Fitting a nanobody against the strand and helix of SUMO

A groove lined with oily side chains and rimmed with charges poses a mixed chemical problem. A binder has to bury nonpolar surface without stranding the polar groups beside it. Small ubiquitin-related modifier (SUMO) offers such a site between a beta strand and a helix, and the binder here is a nanobody. Every structure and binding effect below is a prediction from evaluating modelled interfaces, and none is measured.

The target sequence: MLSSCFIPFLKSVGYFFFLLFPPQEGVKTENNDHINLKVAGQDGSVVQFKIKRHTPLSKLMKAYCERQGLSMRQIRFRFDGQPINETDTPAQLEMEDEDTIDVFQQQTGGVY

The starting nanobody: EVQLVESGGGLVQAGGSLRLSCVASGITSGLYHAAWYRQPPGNERDWVATIYEDLTMYADSVKGRFTVSRDNAKNTLYLQMNSLEPEDTATYYCWDEILDIWGQGTLVTVSS

In silico complex, binder last:
């Protein structure tokens, strides 16, 4: 309830801001097609990514696992406390520049 | 036959910039899955940045200062290094992950 009412609403203020403030604002950021994302591990490590807003996050997740020597089956990726699905994109999840993706150990039974 | 040749290293003052290049020869198209590593004097080789097609990744220590890119027409991988600090002093190596080959390295020395 709270995340659907407040957090997405706050993240969407940019669209609402457009409507309330005239388009002459000309404020530019360097996030046209790309955004910078941080991937934070439970050990405090951070890996920085630059990725297109429409690229599936599965590509980021695979690259992270390769870099860290981890298996996709051993960990979970979350944004704003929600699981990230393989076909999700930064645009679909309304990610903004410098947002953080969190990595957690997945409890699995009997994988050696 | 296939070789990676780094260039662009040298002596630079702290706060300065350098651009390293890594040219792949003996192959029509390489460095799509590639990385920069660095080895500070007397230390282990550290990962710096990775390019995975159109996605890039960075070690936290170089966040916002280094940018990896690829020029498809020149079959060349770049590392743009800004705001250099003495701790960036190292021999920088280019690595092609698919071919599992390394360049010879290029020395970067950052003076205070």
């Amino acid at each position: 309830m709270l995340s659907s009412c407040f957090i997405p609403f706050l993240k969407s203020v940019g669209y609402f801001f457009f409507l309330l403030f005239p388009p002459q604002e000309g404020v530019k950021t360097e996030n046209n097609d790309h955004i910078n994302l941080k991937v934070a591990g439970q050990d405090g490590s951070v890996v920085q990514f630059k990725i297109k807003r429409h690229t599936p996050l599965s590509k980021l997740m695979k690259a992270y696992c390769e870099r860290q020597g981890l298996s996709m089956r051993q960990i979970r990726f979350r944004f704003d406390g929600q699981p990230i699905n393989e076909t999700d994109t930064p645009a679909q999840l309304e990610m903004e520049d410098e947002d953080t993706i969190d990595v957690f150990q997945q409890q699995t039974g009997g994988v050696y | 036959e296939v070789q990676l040749v780094e260039s662009g290293g040298g002596l630079v003052q702290a706060g300065g910039s350098l651009r390293l290049s890594c040219v792949a020869s003996g192959i029509t198209s390489g460095l799509y899955h590639a990385a920069w590593y660095r080895q500070p004097p007397g230390n282990e080789r550290d990962w710096v940045a990775t390019i995975y097609e159109d996605l890039t990744m960075y070690a936290d220590s170089v966040k916002g200062r280094f940018t990896v890119s690829r020029d498809n027409a020149k079959n060349t991988l770049y590392l743009q290094m800004n705001s250099l600090e003495p701790e960036d002093t190292a021999t920088y190596y280019c690595w092609d992950e698919i071919l599992d080959i390394w360049g010879q390295g290029t020395l970067v020395t950052v003076s205070s």

Numbering runs sequentially along each chain, with no antibody scheme applied. The target's strand supplies Val47, Gln48, Phe49, Lys50 and Ile51, and its helix supplies Lys59, Leu60, Ala63, Glu66 and Arg67. The nanobody meets them mostly through residues 52 to 58 of its second binding loop, CDR2. Each candidate carries one or two swaps in the nanobody and is compared with the reference, the best design up to that point.

The first candidate is G30H, and due to this swap the predicted interaction is reinforced. Position 30 lies in the binder's CDR1, where neither glycine nor histidine keeps steady contact with the target. Replacing a flexible glycine might restrict the loop's shape, but the contacts do not explain the gain. His30 joins the reference.

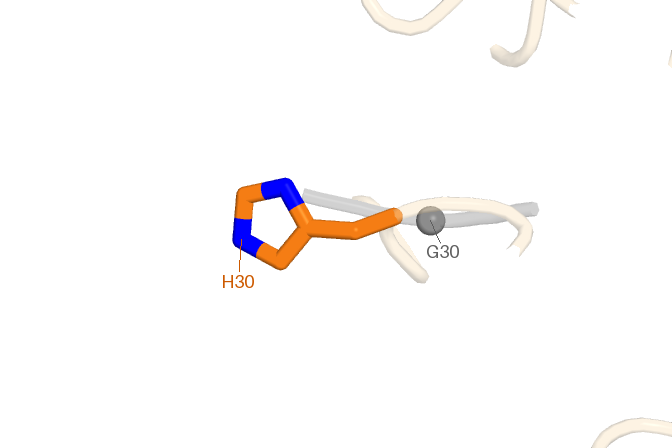
G30H is shown with no target residue near enough to draw, in a close-up scheme of gray for the old side chain, orange for the new and blue for the target. Each close-up shows one of several predicted models, with close polar atoms joined by dashes; the text follows the consensus of the predictions, so the two can differ.

Next come T28G and H33Y, both in CDR1, and the predicted change in binding is a decrease. Position 28 stays clear of the target before and after. The binder's Tyr33 reaches target Gly14, where histidine had no lasting partner, and its Tyr32 meets target Pro23. But the pose shifts: binder Trp47 leaves target Val47, and binder Asp60 and Lys63 let go of target Gln48. The new contacts seem a poor trade for those along the strand, and the pair is dropped.

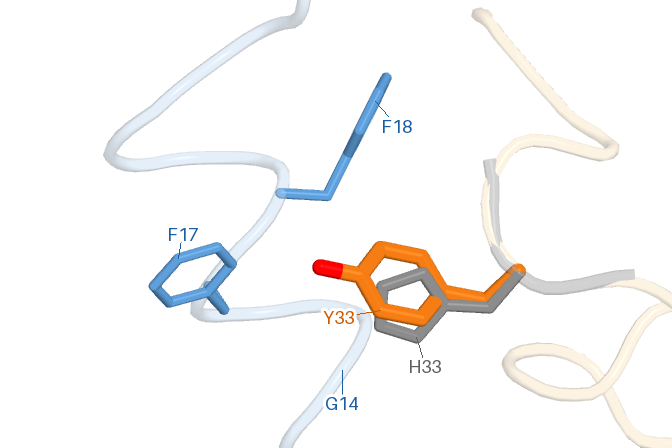
H33Y is shown near target Gly14, Phe17 and Phe18, with the old binder laid onto the new pose.

Under D54H, the predicted affinity moves sharply downward. In the reference, Asp54 of CDR2 forms a salt bridge with target Lys59. With histidine there, the model finds no reliable placement for the nanobody, so there are no new contacts to read. The swap removes a negative charge and adds a bulky ring, and either could matter. Asp54 stays.

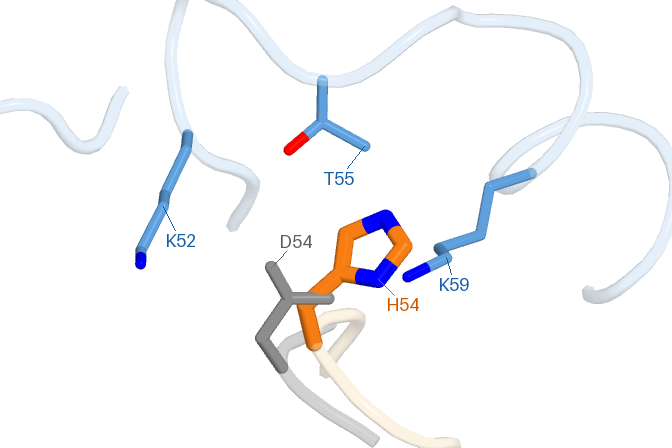
D54H is overlaid on the earlier pose beside target Lys52, Thr55 and Lys59.

Due to L55Q and T56A together, the modelled interaction is badly undermined. The binder's Leu55 normally nestles among target Phe49, Ile51, Lys59 and Leu60, while its Thr56 makes a backbone hydrogen bond with target Lys50. The candidate has no dependable pose and is discarded. Alanine can still make backbone bonds, so a polar glutamine in an oily pocket is the likelier culprit, though the pair cannot settle that.

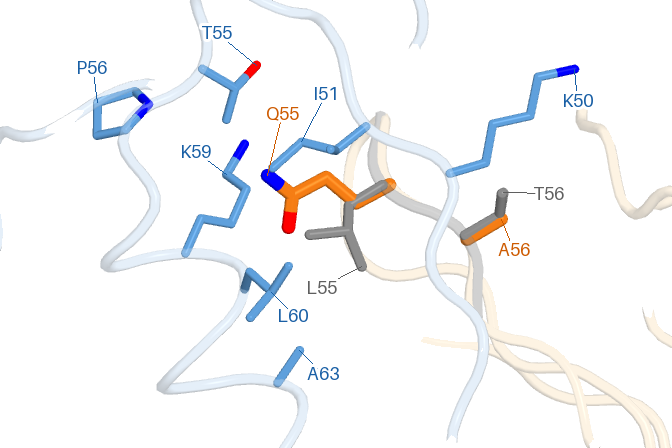
L55Q and T56A are overlaid on the earlier pose among target Lys50, Ile51, Thr55, Pro56, Lys59, Leu60 and Ala63.

For L55Y with Y58F, the computed change in binding is a large decrease. Again the pose becomes uncertain, and neither swap is kept. The binder's Tyr58 bonds to target Gln48 through its backbone, which phenylalanine should also manage. Tyrosine at 55 asks a pocket that held leucine to accept a long ring with a hydroxyl tip, so crowding is a plausible, unproven cause.

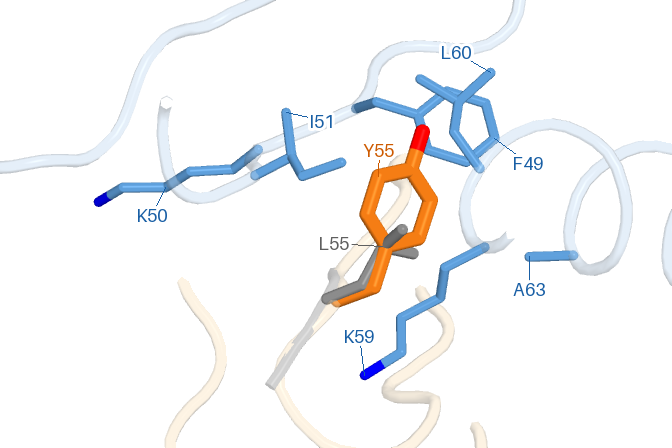
L55Y is overlaid on the earlier pose among target Phe49, Lys50, Ile51, Lys59, Leu60 and Ala63.

Under L55S alone, the expected affinity falls steeply. Leucine's fit against target Phe49, Ile51 and their neighbours gives way to a complex the model cannot place with confidence. This time position 55 is isolated. Serine is small and polar, so the result suggests that the pocket needs filling with nonpolar surface. The reference keeps its leucine.

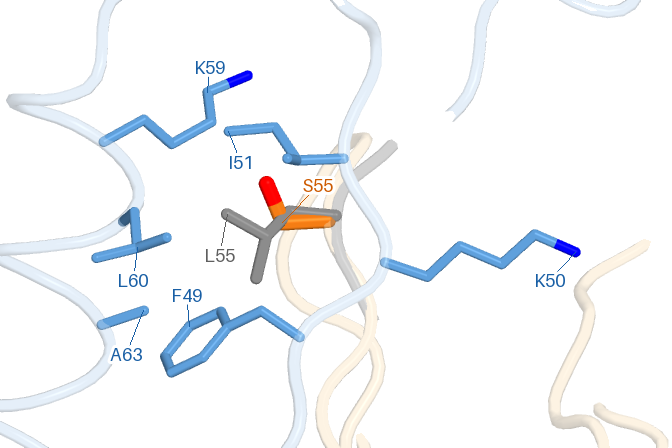
L55S is overlaid on the earlier pose, surrounded by target Phe49, Lys50, Ile51, Lys59, Leu60 and Ala63.

With Y58S, the predicted interaction is essentially undisturbed. The binder's Ser58 makes the same backbone hydrogen bond to target Gln48 that tyrosine did, and its Asp54 picks up a hydrogen bond to target Thr55. An entire aromatic ring goes at no clear cost, which fits a position that works mainly through its main chain. With no clear gain either, Tyr58 remains.

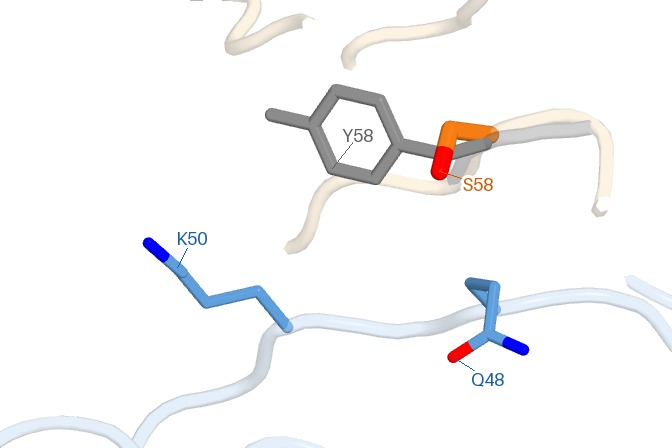
Y58S is shown beside target Gln48 and Lys50.

The predicted change in binding for D54I is a large decrease. Isoleucine cannot replace the binder's salt bridge to target Lys59, and no convincing pose emerges. Like histidine, it is both bulkier than aspartate and without its negative charge, so size and charge remain tangled as explanations. The swap is set aside.

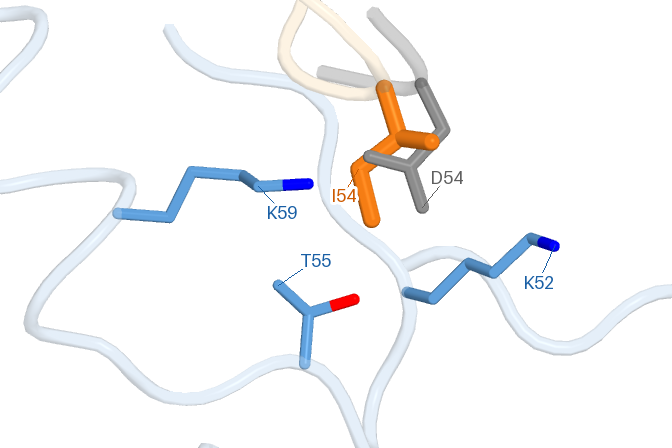
D54I is overlaid on the earlier pose near target Lys52, Thr55 and Lys59.

Under Y52F and E53A, the modelled affinity moves far downward. In the reference, the binder's Tyr52 lies against Ala63 and Glu66 of the target helix and hydrogen bonds to Glu66, while its Glu53 forms a salt bridge with target Lys59. The swaps strip away the hydroxyl and the carboxylate at once, and the pose is no longer trustworthy. Polar links to the helix appear to matter, but the cost cannot be divided between them. Both original residues stay.

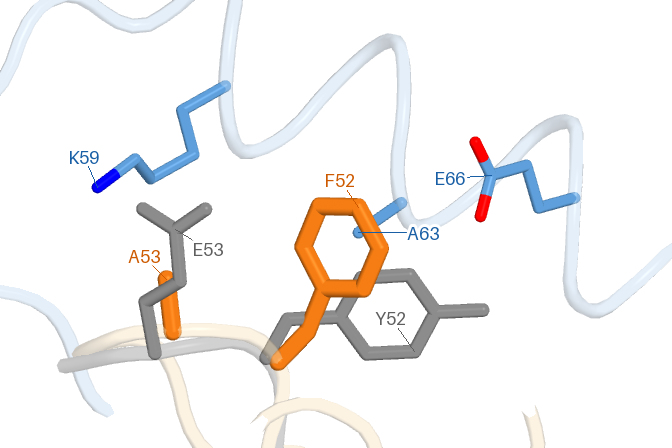
Y52F and E53A are overlaid on the earlier pose beside target Lys59, Ala63 and Glu66.

Due to Y52R and M57T, the predicted interaction is severely weakened. The binder's Met57 spans the groove, touching target Val47 and Phe49 on the strand and Ala63 and Arg67 on the helix. Threonine is probably too short for that job, and arginine at 52 trades a flat ring on the helix for a positive charge near target Lys59. Either could account for the model's failure to settle on a pose, and the pair is rejected.

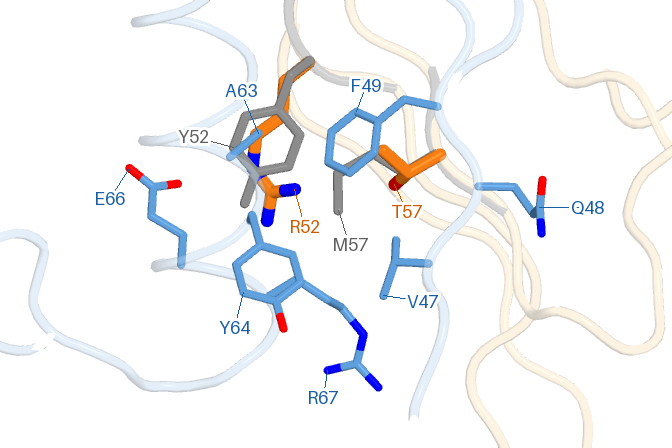
M57T and Y52R are overlaid on the earlier pose among target Val47, Gln48, Phe49, Ala63, Tyr64, Glu66 and Arg67.

For M57W, the computed change in binding is a steep decrease. Methionine's contacts across the groove are replaced by no dependable arrangement at all. Tryptophan is hydrophobic too, so oiliness alone seems insufficient here. A slim, flexible chain can presumably thread between strand and helix where a rigid double ring cannot. Met57 is retained.

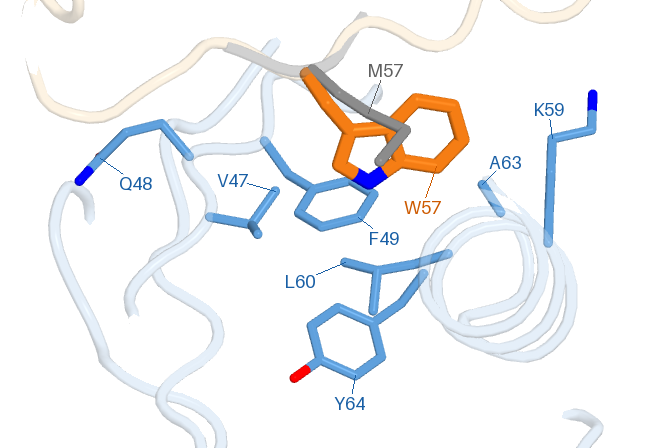
M57W is overlaid on the earlier pose among target Val47, Gln48, Phe49, Lys59, Leu60, Ala63 and Tyr64.

Under Y58N, the predicted affinity moves downward. The binder's Asn58 keeps the backbone hydrogen bond to target Gln48, just as tyrosine and serine do, so the contacts leave this loss unexplained. Asparagine tends to be less comfortable in an extended strand, which is one possibility. The side chain is evidently not a free choice, and the swap is not kept.

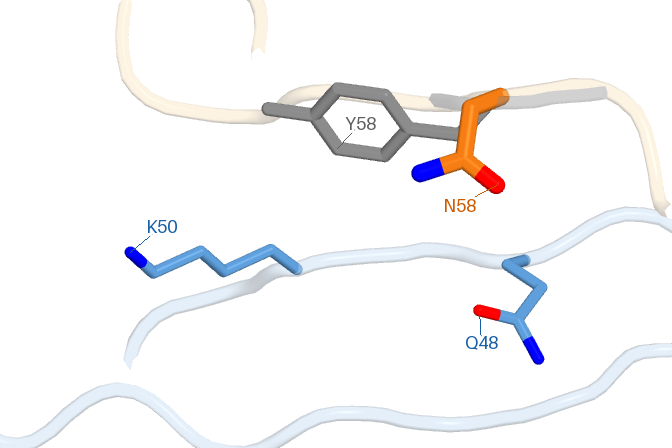
Y58N is shown next to target Gln48 and Lys50.

Due to L55I and D100K, the predicted interaction is greatly reinforced. The binder's Ile55 holds on to target Phe49, Ile51 and Lys59, though it no longer touches Leu60. Position 100, in CDR3, has no steady target contact as aspartate or lysine, but a like-charge approach between binder Glu97 and target Glu66 disappears in this model. Isoleucine's branched shape may suit the strand, or the charge reversal may help at a distance. Neither swap can take the credit alone, and both enter the reference.

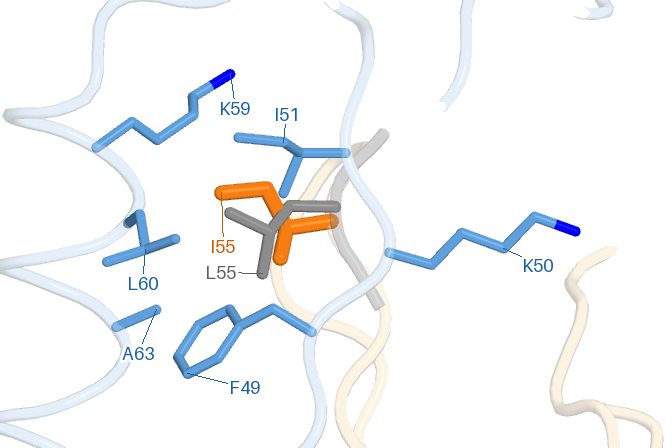
L55I is shown among target Phe49, Lys50, Ile51, Lys59, Leu60 and Ala63.

The expected change in binding for I55Q with Y58L is a large decrease. The reference has binder Ile55 in the pocket and Tyr58 bonded through its backbone to target Gln48, whereas this candidate cannot be placed reliably. Leucine at 58 may contribute, but the result agrees with the earlier glutamine and serine candidates in suggesting that polar groups sit badly at 55. The reference is unchanged.

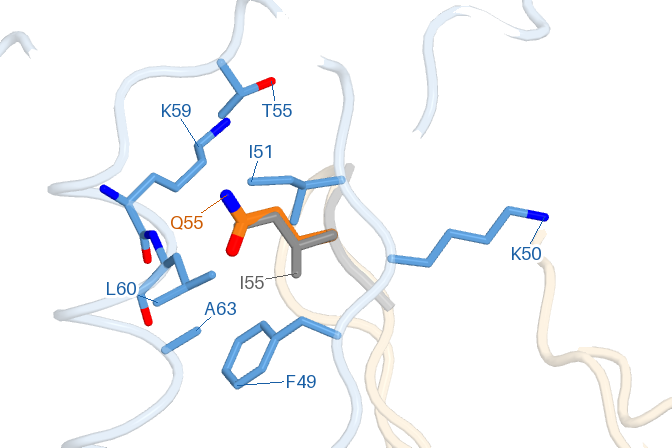
I55Q is overlaid on the earlier pose among target Phe49, Lys50, Ile51, Thr55, Lys59, Leu60 and Ala63.

Under T56E, the predicted affinity moves upward. The binder's Glu56 preserves threonine's backbone hydrogen bond to target Lys50 and now also rests against that lysine. Elsewhere, binder Lys63 is no longer close to the like charge of target Lys38. A longer, negative side chain is a sensible neighbour for lysine, although no salt bridge appears at this position. Glu56 is carried into the reference.

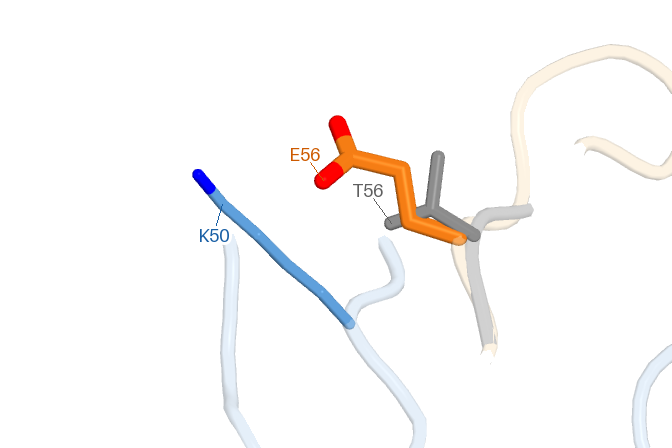
T56E is shown alongside target Lys50.

With E56W, the modelled interaction stays about as strong as before. The binder's Trp56 keeps the backbone bond and the contact with target Lys50, and it also reaches target His34 as the pose shifts. Since a neutral ring does about as well as glutamate, covering the lysine may count for as much as complementing its charge. The reference keeps Glu56.

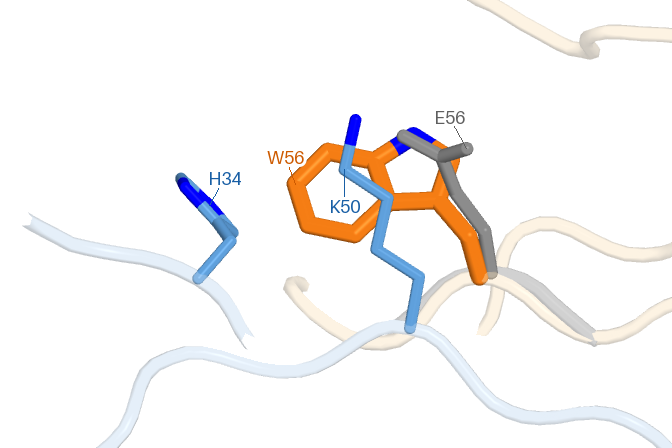
E56W is shown with target His34 and Lys50.

For E53K, the predicted change in binding is a large decrease. The binder's Glu53 lies against target Lys59 and forms a salt bridge with it, while the lysine variant yields no credible pose. Turning an attraction into a repulsion is the natural explanation, and it fits the earlier loss when alanine took this position in a pair. Glu53 stays.

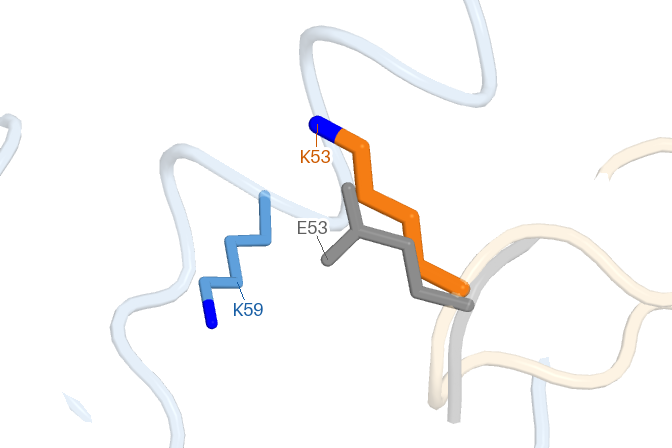
E53K is shown with target Lys59.

Under D54A and I55L, the computed affinity moves downward. The binder's Ala54 gives up the salt bridge to target Lys59 and only grazes Lys50, and its Glu53 no longer lies snugly against Lys59. Leu55 touches the same target residues that isoleucine did. A pose survives here without the charge at 54, hinting that bulk was part of the trouble with histidine and isoleucine, although the surrounding sequence has changed since then. The lost bridge is a likely cost, but the return to leucine may share the blame. Neither swap is adopted.

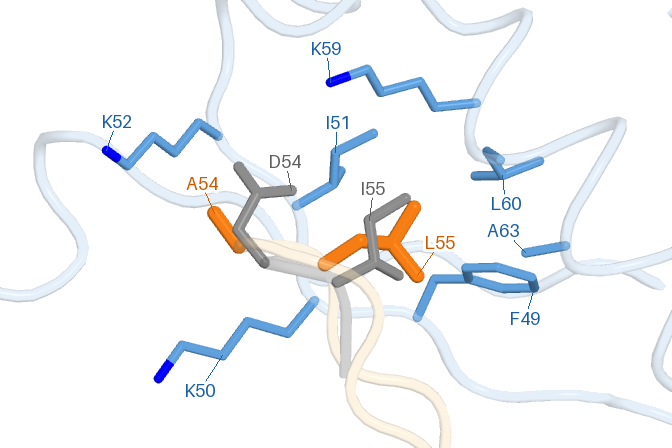
I55L and D54A are shown among target Phe49, Lys50, Ile51, Lys52, Lys59, Leu60 and Ala63.

With E97D, the predicted interaction is largely undisturbed. In the current reference, Glu97 of the binder's CDR3 is again close to target Glu66, touching it despite their shared charge. The shorter aspartate loses the touch but remains a negative neighbour, so the mismatch presumably persists. The reference retains Glu97.

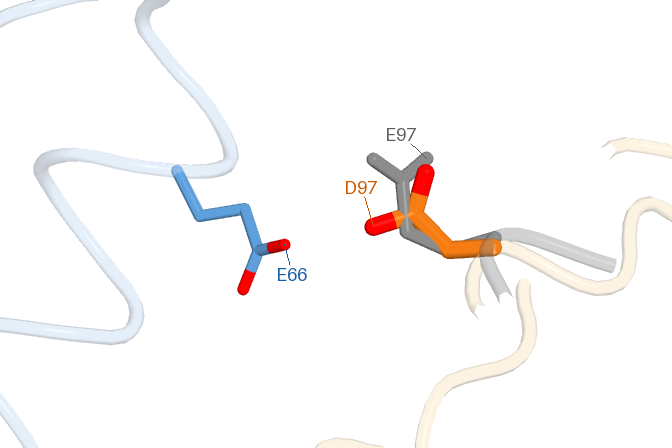
E97D is shown near target Glu66.

The best design overall is therefore the T56E candidate, which carries G30H, L55I, T56E and D100K. It has a confidently modelled interface and is predicted to bind far better than the starting nanobody.

Its sequence: EVQLVESGGGLVQAGGSLRLSCVASGITSHLYHAAWYRQPPGNERDWVATIYEDIEMYADSVKGRFTVSRDNAKNTLYLQMNSLEPEDTATYYCWDEILKIWGQGTLVTVSS

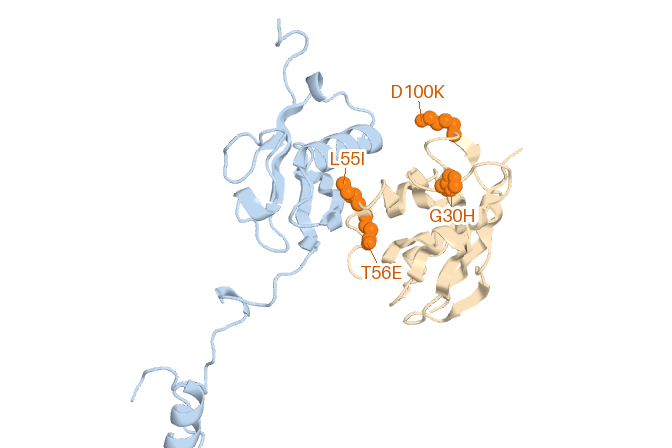
The whole final complex is shown with the target in pale blue, the binder in pale orange and the side chains that differ from the start as orange spheres.

The predictions favor a binder whose CDR2 runs along the target strand and fills the groove beside it. Binder position 55 wants a medium-sized aliphatic side chain against target Phe49 and Ile51, with isoleucine in the best design, and position 57 suits a flexible methionine reaching from strand to helix. Positions 56 and 58 supply backbone bonds to target Lys50 and Gln48 and allow more variety: glutamate or tryptophan at 56, tyrosine or serine at 58. On the helix side, the models favor keeping binder Glu53 and Asp54 paired with target Lys59, and binder Tyr52 over target Ala63 and Glu66.

Around that core, the best design's framework adds Trp47 against target Val47 and Arg67, Tyr37 bonded to target Arg67, Asp60 bonded to target Gln48, and Lys63 paired with target Glu98. The binder's His30 and Lys100 are worth retaining, though neither has a steady contact to explain its role. The predictions argue against polar residues at binder position 55, large rings in the groove, a positive charge at 53, bulky replacements at 54, asparagine at 58, and peripheral contacts gained at the expense of the hold on the target strand.